A minibinder against a Comamonadaceae ASH domain protein

The starting design is a 63-residue helical minibinder that lays its second helix across a largely acidic, loop-rich face of the target, the abnormal spindle-like microcephaly-associated protein ASH domain-containing protein from Comamonadaceae. All structures and outcomes here are computed predictions, untested by experiment.

Target sequence: MRCLLPSFRHCVALSALAVACDAHAQSQTYKLQLPLESDSDVVLQDIVVDAKQTRVTLAVKNTTDESFEACAQPTGSPDAFTLKDLGTGTVLPQLSIGGLSFCNVKMDVVKPGRNKLVKITFPPLPAGATRLQLGEANCQPKPDSDMDYWCFKNIVLPAR

Starting binder: SEEAEKIERLYRELKEEVVNDKKLSPFQKAKVLRKLLKYKRNGLIEKLEEIKEREGDFEFLFR

This is the structural model for those sequences.
């Protein structure tokens, strides 16, 4: 890590240390543990926000007595996740996704009692964003049934 | 019980239909199969019967 030394106009800033430390936004972690309305075994575990990206962690749990298969949509897919700031309407595209194989490669098995942690990255949130929507295919269409794509319709970040 | 056996049989019939479906993508199959499994676990026979009445048309779940 190279930090640029901060410049003090009325003080001697003699260190050649990189001021990159001044350019780094403070990282903030929101441990929401928000269950998906249509499937309470899909849990928005946390969101990590900083100046460079937003990272979401979902827990995809198997609380049944039978294995199921899961996969992820790669970045650029029309069914990939988006993260929407409800305050401004800004829609942030999925940059990366991990923890599951891509659907065009293979299916991962989730055995009874196990889970998969899915980590999804997005561009940085707009300044002051506090109400978010996270979902596959941009939560569209947005019906109320559990037959839809996964959509966390109203994510609230406590005071930023 | 007789109801539990009916739910299990209906679930397995639907699961086989989804696995063999030629219209759904692998992503969509995974979504439907997880939904069927949750309906079975939660004893929601009416939901399984509703899907069965579509006679292999699973695309309505994504509209």
């Amino acid at each position: 890590m190279r930090c640029l030394l901060p410049s003090f106009r009325h003080c001697v800033a003699l260190s050649a240390l990189a001021v990159a430390c001044d350019a780094h936004a403070q990282s903030q972690t929101y441990k929401l543990q928000l269950p998906l309305e249509s499937d309470s075994d899909v849990v928005l575990q946390d969101i990590v926000v900083d100046a460079k990206q937003t990272r979401v962690t979902l827990a995809v749990k198997n609380t049944t007595d039978e294995s199921f298969e899961a996969c992820a949509q790669p970045t650029g897919s029309p069914d990939a996740f988006t993260l929407k700031d409800l305050g401004t309407g800004t829609v942030l595209p999925q940059l990366s996704i991990g923890g599951l194989s891509f659907c065009n490669v293979k299916m991962d098995v989730v055995k009874p009692g196990r889970n998969k942690l899915v980590k999804i990255t997005f561009p940085p949130l707009p300044a002051g964003a506090t109400r978010l929507q996270l979902g596959e295919a941009n939560c569209q269409p947005k019906p109320d049934s559990d037959m839809d794509y996964w959509c966390f319709k109203n994510i609230v970040l406590p005071a930023r | 019980s007789e109801e539990a056996e009916k739910i299990e049989r209906l679930y397995r019939e639907l699961k086989e239909e989804v696995v063999n479906d030629k219209k759904l993508s692998p992503f969509q199959k995974a979504k439907v199969l997880r939904k069927l499994l949750k309906y079975k676990r939660n004893g929601l026979i009416e939901k399984l019967e509703e899907i069965k009445e579509r006679e292999g048309d699973f695309e309505f779940l994504f509209r």

At one end of helix 2, the binder's Phe27 rests on a target patch that includes Cys71, Cys103 and Tyr149. Further along, its basic side chains pair with target Glu136, Asp39 and Asp41. Helix 1 reaches target Glu66, and helix 4 covers target Met147.

1. The first mutant has methionine in place of Lys35, asparagine in place of Lys38 and glutamate in place of Arg63. The old residues respectively touch target Met147, pair with Asp39 and Asp41, and graze Pro141 and Pro143. It is predicted to perform worse than the starting design. Met35 keeps Met147 and Glu63 gains a backbone hydrogen bond to target Lys142, but Asn38 loses the salt bridges, the likeliest cost.

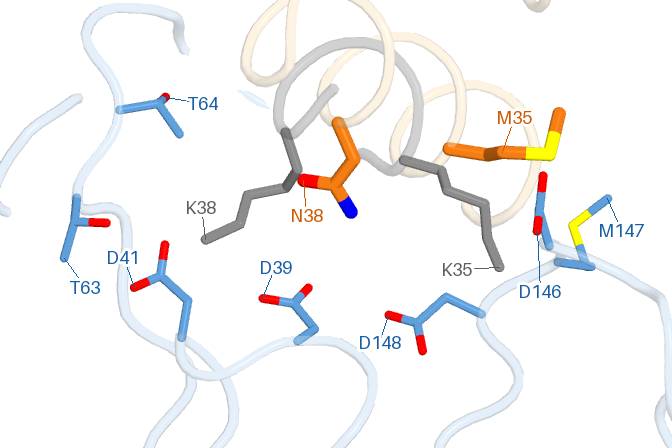
Met35 and Asn38 near target Asp39, Asp41 and Met147, with old side chains gray, new ones orange and target residues blue. Each close-up shows one of several predicted models, with close polar atoms joined by dashes; the text follows the consensus of the predictions, so the two can differ.

2. Tryptophan goes in place of Phe27, on the target's cysteine patch, and lysine in place of Arg41, which contacts target Asp41, Thr63 and Thr64. The modelled interaction is stronger, and this mutant becomes the incumbent, the best design so far and the base for further mutations. Trp27 keeps the same neighbors, while Lys41 holds the threonines but releases Asp41. The larger ring may cover the patch better, though neither mutation is tested alone.

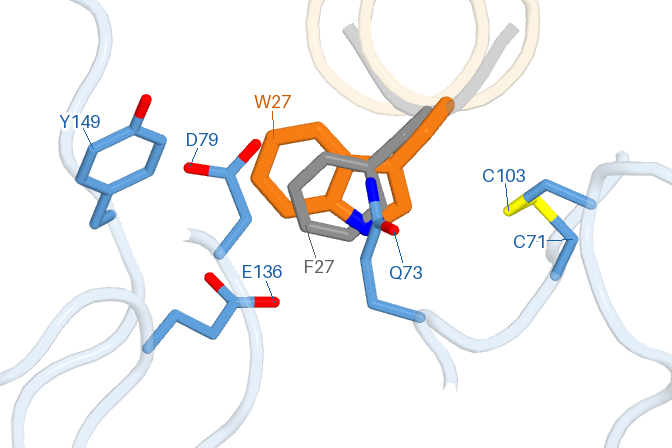
Trp27 among target Cys71, Gln73, Asp79, Cys103, Glu136 and Tyr149.

3. Leucine goes in place of Lys35, which lies on target Met147, and isoleucine in place of Lys40, which pairs with target Asp65 and Glu66. Here the mutations sharply lower predicted binding. Leu35 only grazes the target, Ile40 makes no lasting contact, and binder Tyr11 and Lys15 lose their bonds to Glu66. A loosened hold on that acidic loop probably contributes.

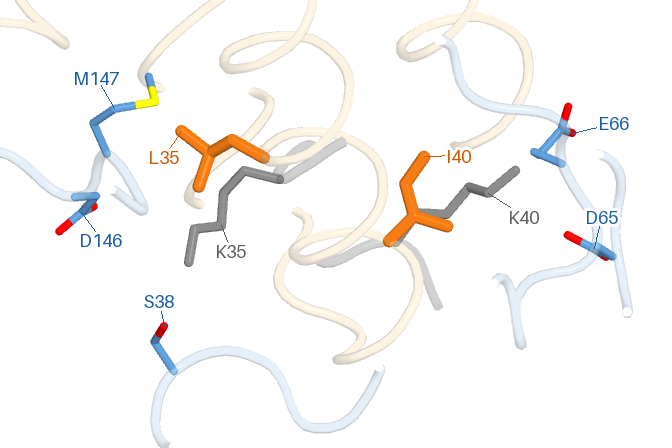
Leu35 and Ile40 with target Asp65, Glu66, Asp146 and Met147.

4. Glutamates go in place of Phe62, which touches target Met147, and Arg63, which brushes target Lys142 and Pro143. With both applied, binding is expected to be maintained, and the incumbent stays. Neither glutamate engages the target, while binder Arg54 picks up target Asp146. The terminal side chains seem dispensable.

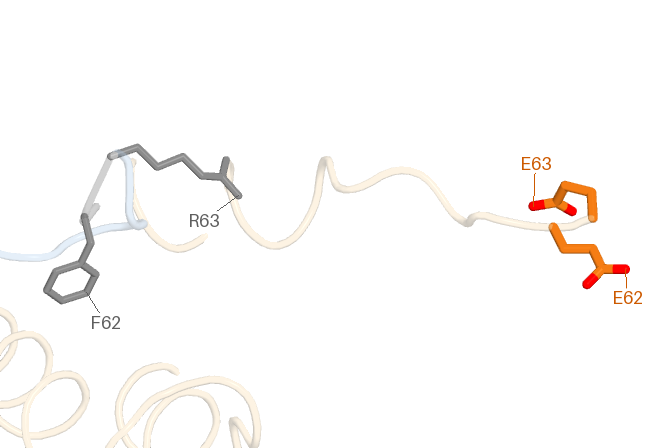
Glu62 and Glu63, with the old binder laid onto the new pose.

5. Arginine goes in place of Glu50, which sits near the similarly charged target Asp146. In the model, this leaves complex formation essentially unaffected, and it is not kept. Arg50 forms a salt bridge with Asp146, but binder Lys41 loses its hydrogen bond to the target's Thr63 backbone, perhaps offsetting the gain.

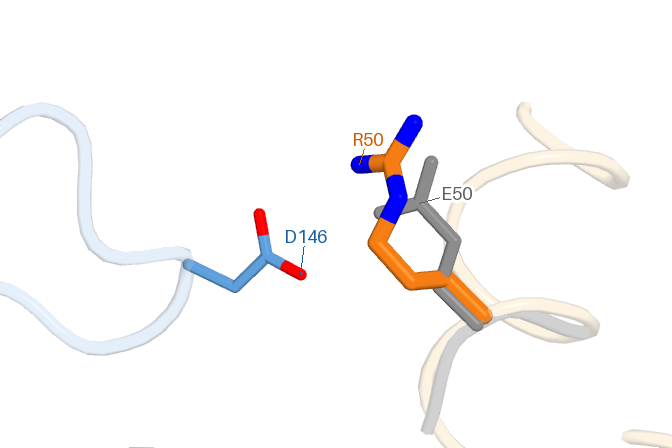
Arg50 beside target Asp146.

6. This mutant has glutamate in place of Lys31, asparagine in place of Lys38 and leucine in place of Glu50. The lysines pair with target Glu136, Asp39 and Asp41, and Glu50 neighbors target Asp146. The combination is predicted to be very unfavorable to binding. The binder adopts a different pose, with Glu31 near target Asp79, Asn38 on the target backbone around Met147 and Leu50 free. Removing positive charge probably undoes the original docking.

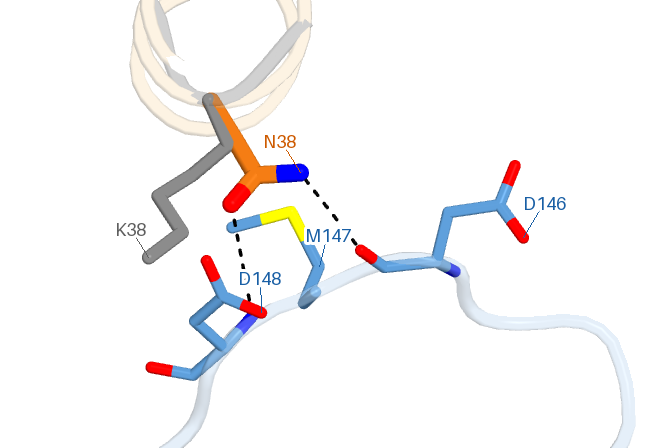
Asn38 near target Asp146, Met147 and Asp148, with the old binder laid onto the new pose.

7. Leucine goes in place of Lys41, which hydrogen-bonds to target Thr63 and leans on Thr64. The mutant is predicted to perform worse than the incumbent. Leu41 keeps only Thr64, and binder Lys38 loses target Asp41. Leucine's side chain cannot donate the hydrogen bonds this loop apparently wants.

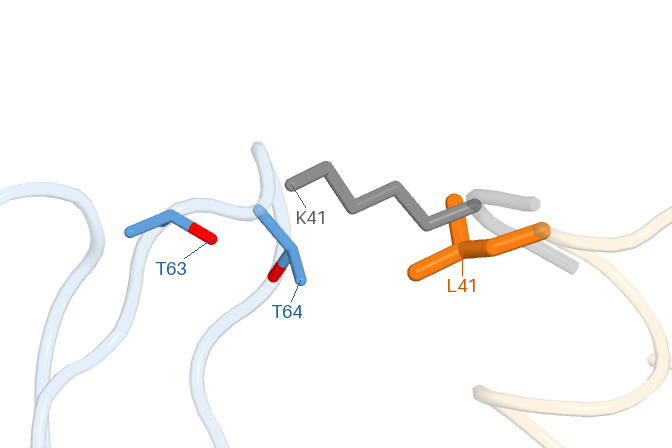
Leu41 beside target Thr63 and Thr64.

8. Isoleucine goes in place of Arg12, a partner of target Glu66, and glutamate in place of Arg34, which contacts target Asp39, Lys61 and Phe68. The computed interaction is far weaker than the incumbent's. Ile12 disengages, Glu34 sits near Asp39, and binder Lys38 leaves target Asp39 and Asp41 for Asp148. Repulsion between acids is a plausible cause, alongside the lost salt bridges.

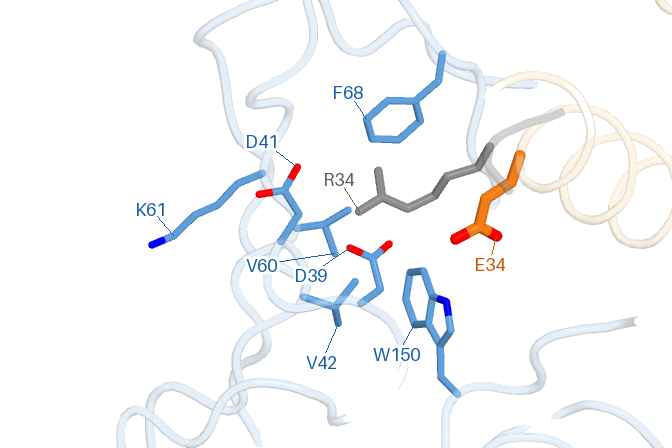
Glu34 near target Asp39, Asp41, Lys61 and Phe68.

9. Leucine goes in place of the same Arg34, which pairs with target Asp39, bonds to the Lys61 backbone and lies against Phe68. Here the mutation raises predicted binding and is carried forward. Leu34 keeps only the Phe68 contact. A nonpolar side chain probably suits this ring, and arginine's polar bonds may not have repaid the cost of shedding water.

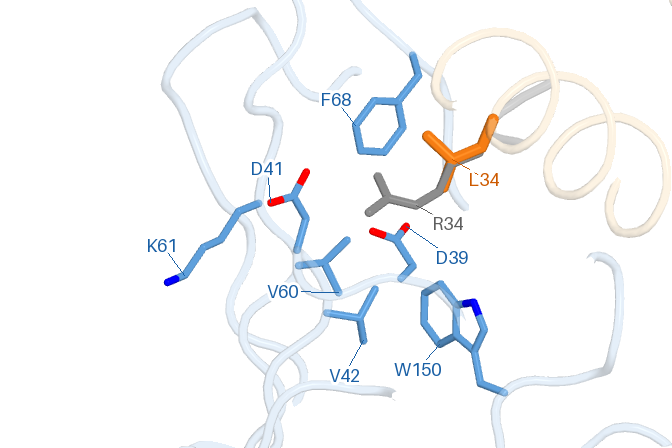
Leu34 near target Asp39, Lys61 and Phe68.

10. Tyrosine goes in place of Trp27, on the cysteine patch, and phenylalanines in place of Lys31 and Leu61, which contact target Glu136 and Met147 respectively. Binding is expected to be greatly reduced. Tyr27 holds only the target's cysteines, and both phenylalanines settle on Met147. The smaller footprint and the lost Glu136 salt bridge could both matter.

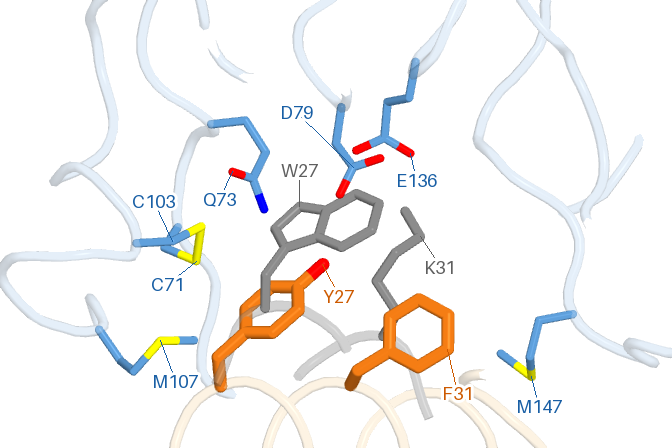
Tyr27 and Phe31 with target Cys71, Cys103, Glu136 and Met147.

11. Histidine goes in place of Lys38, which bridges target Asp39 and Asp41. Relative to the incumbent, it is predicted to strongly disfavor complex formation. His38 merely brushes target Ser38 and Asp39. Like asparagine, histidine is shorter than lysine and largely uncharged, so this site appears to need both reach and positive charge.

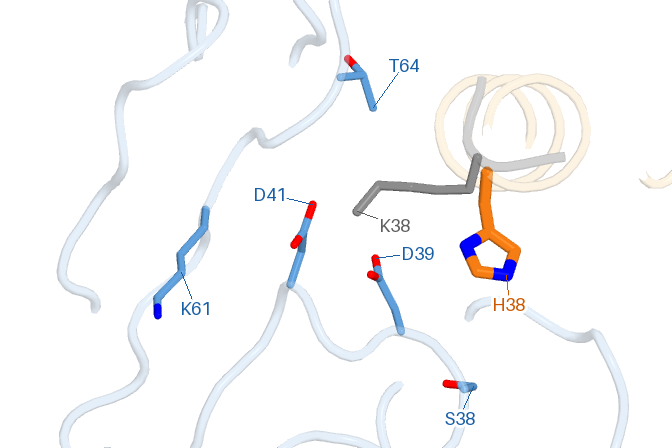
His38 near target Ser38, Asp39 and Asp41.

12. This mutant has glutamate in place of Asn20, methionine in place of Lys35 and tyrosine in place of Phe60. Of the old residues, only Lys35 steadily touches the target, at Met147 and the Asp146 backbone. The set is computed to be favorable to binding and joins the incumbent. Met35 lies against Met147, while the other two stay clear. Nonpolar packing between methionines is an attractive explanation, but the mutations are not separated, and Met35 was also in the weaker first mutant.

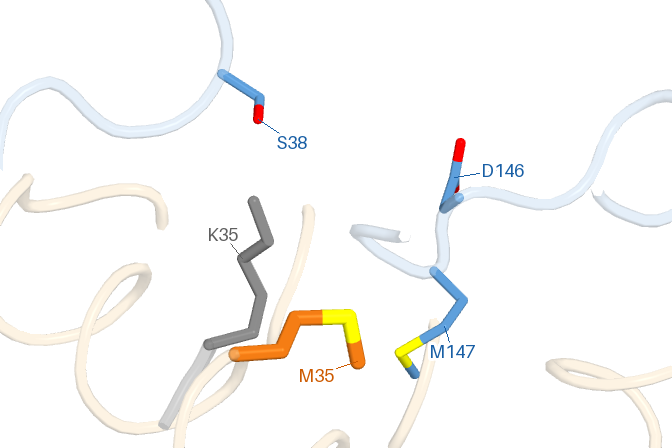
Met35 with target Ser38, Asp146 and Met147.

13. Valine goes in place of Leu34, on target Phe68, and leucines in place of Met35, on target Met147, and Lys41, on target Thr63 and Thr64. The mutant is predicted to perform far worse than the incumbent. Val34 and Leu35 keep their partners, but Leu41 drops Thr63, and binder Tyr11 and Lys15 release target Glu66. Leu41 was already costly alone, and the shorter side chains at 34 and 35 may add to that.

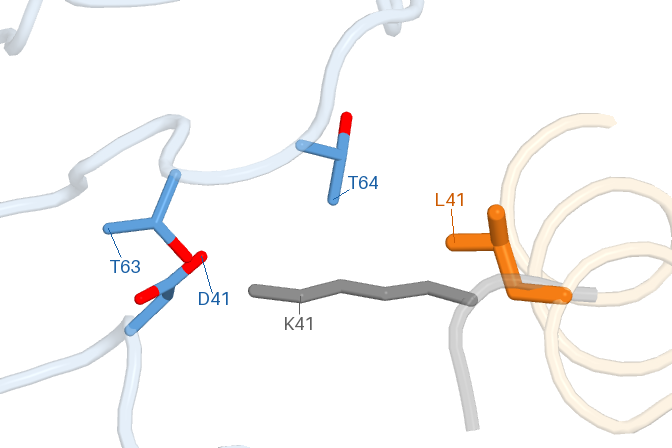
Leu41 with target Asp41, Thr63 and Thr64.

14. Tyrosine goes in place of Lys15, phenylalanine in place of Leu37 and glutamate in place of Lys47. The lysines pair with target Glu66 and Asp146, and Leu37 rests on target Thr64, Glu66 and Phe68. The modelled interaction roughly matches that of the incumbent, which stays. Tyr15 hydrogen-bonds to target Glu69 and Phe37 adds target Ser67, possibly balancing the lost salt bridges.

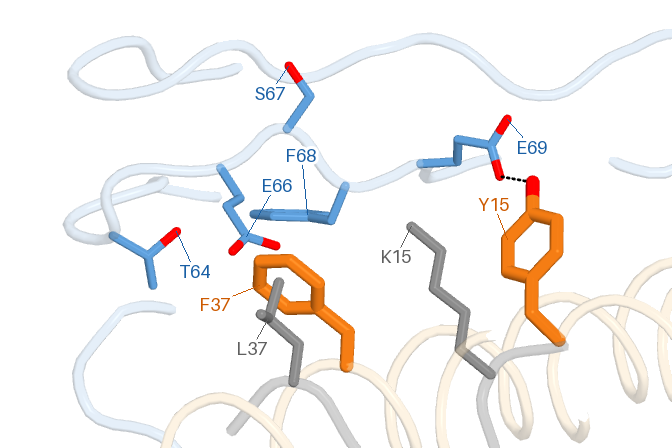
Phe37 and Tyr15 with target Thr64, Glu66, Ser67, Phe68 and Glu69.

15. Methionine goes in place of Trp27, which spans target Cys71, Gln73, Asp79, Cys103 and Tyr149. Here the mutation lowers predicted binding steeply. Met27 retains only the cysteines, as Tyr27 did, suggesting that broad coverage of this patch is what counts.

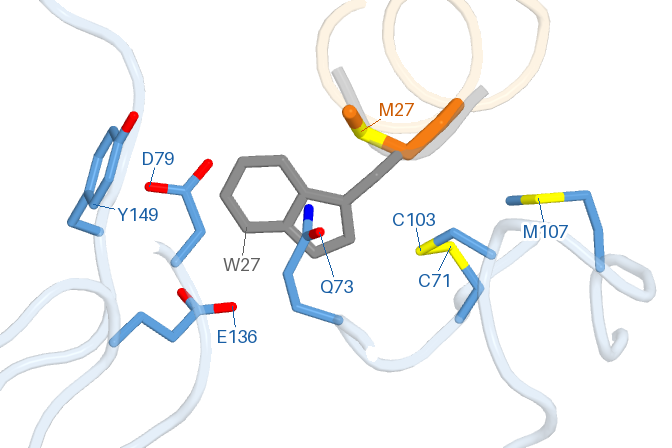
Met27 with target Cys71, Gln73, Asp79, Cys103 and Tyr149.

16. Tyrosine goes in place of Lys31, which holds target Glu136 and the Asp148 backbone, and lysine in place of Tyr39, which skims target Asp146. With these applied, binding is expected to be much reduced. The binder cannot be placed reliably, so its new contacts are unknown. Losing Lys31 is the likelier cause, in line with mutants 6 and 10.

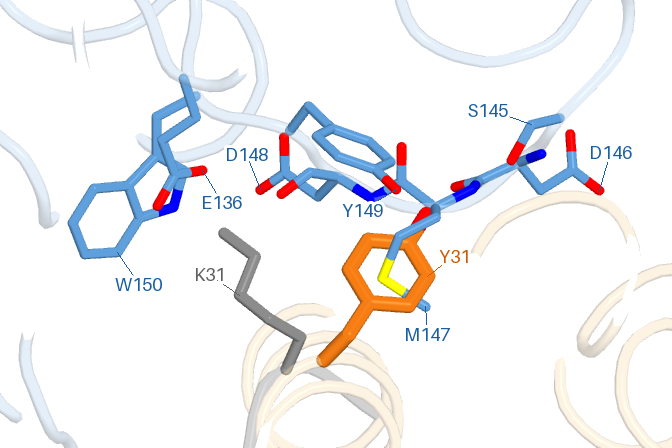
Tyr31 laid onto the earlier pose, near target Glu136, Asp148 and Trp150.

17. Lysine goes in place of Glu16 and leucine in place of Ile45, at positions with no persistent target contact. Predicted complex formation is essentially unaffected, and the incumbent stands. The new side chains also stay off the interface, which presumably explains the result.

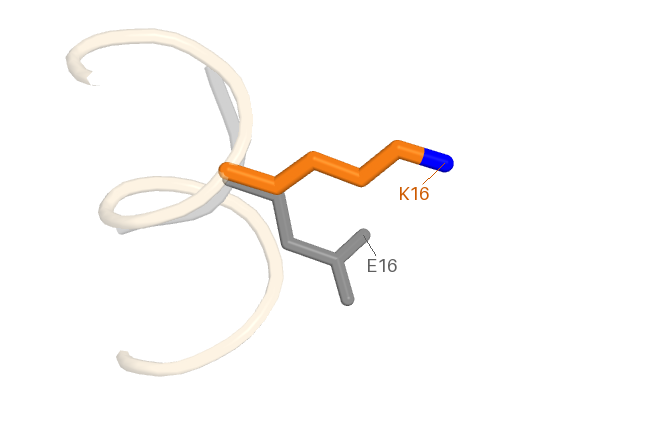
Lys16, with no target residue near enough to draw.

18. Phenylalanine goes in place of Val32, on target Met147, and tyrosine in place of Lys41, on target Thr63 and Thr64. The pair is computed to be highly unfavorable to binding. No dependable pose emerges, so crowding by the rings and loss of lysine's hydrogen bonds remain guesses.

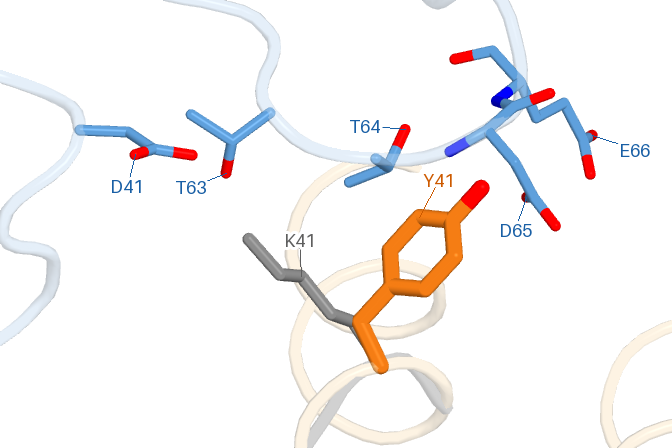
Tyr41 laid onto the earlier pose, near target Asp41, Thr63 and Thr64.

19. This mutant has phenylalanine in place of Leu37, proline in place of Tyr39 and arginine in place of Lys41. Leu37 and Lys41 contact the target stretch from Thr63 to Phe68, and Tyr39 grazes target Asp146. It is predicted to perform far worse than the incumbent, and its placement is uncertain. Phe37 and Arg41 were each accommodated earlier, so suspicion falls on proline, which lacks a backbone amide hydrogen and may disrupt helix 2.

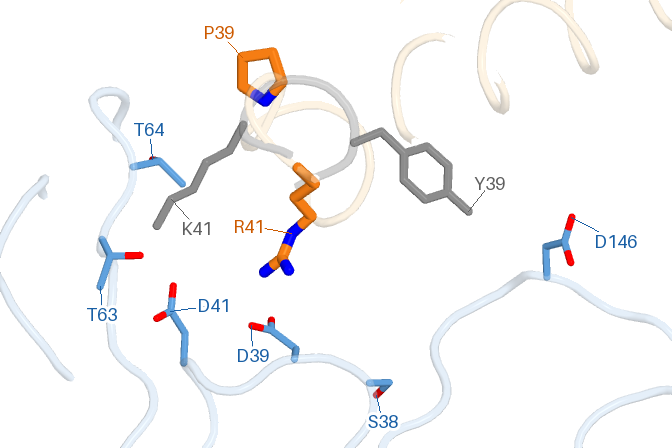
Arg41 and Pro39 laid onto the earlier pose, with target Asp41, Thr63 and Asp146.

The best design is mutant 12, which differs from the start by Glu20, Trp27, Leu34, Met35, Lys41 and Tyr60. It is predicted to bind far better than the start, through a confidently modelled interface.

Final binder: SEEAEKIERLYRELKEEVVEDKKLSPWQKAKVLLMLLKYKKNGLIEKLEEIKEREGDFEYLFR

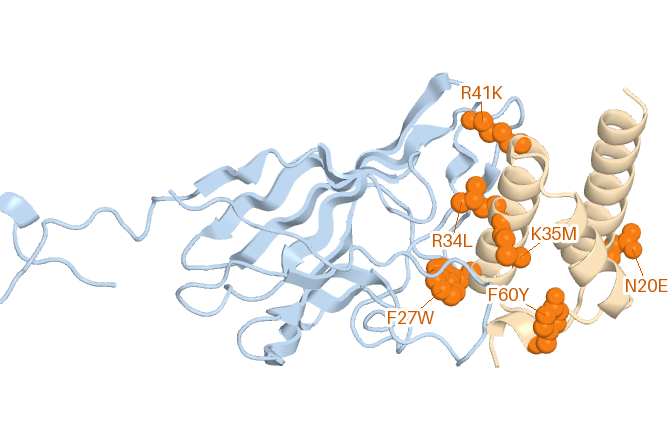
The final complex, with the target pale blue, the binder pale orange and the changed side chains as orange spheres.

The predictions favor a binder whose helix 2 combines nonpolar packing with well-placed positive charge. For packing, they prefer tryptophan at 27 across the target's cysteine patch and leucine at 34 on target Phe68. Position 37 appears to accept leucine or phenylalanine, and methionine at 35 may suit target Met147. For polar contacts, they favor lysine at 38 for target Asp39 and Asp41, and a long hydrogen-bond donor at 41 for target Thr63. Lysines at 31, for target Glu136, and at 40, for target Asp65 and Glu66, also look important, though only combined mutations support this. Changes at the binder's tail or on helix 3 seem to matter little. The things to avoid are shrinking position 27, making those lysines neutral, putting acids at 31 or 34, and probably introducing proline into helix 2.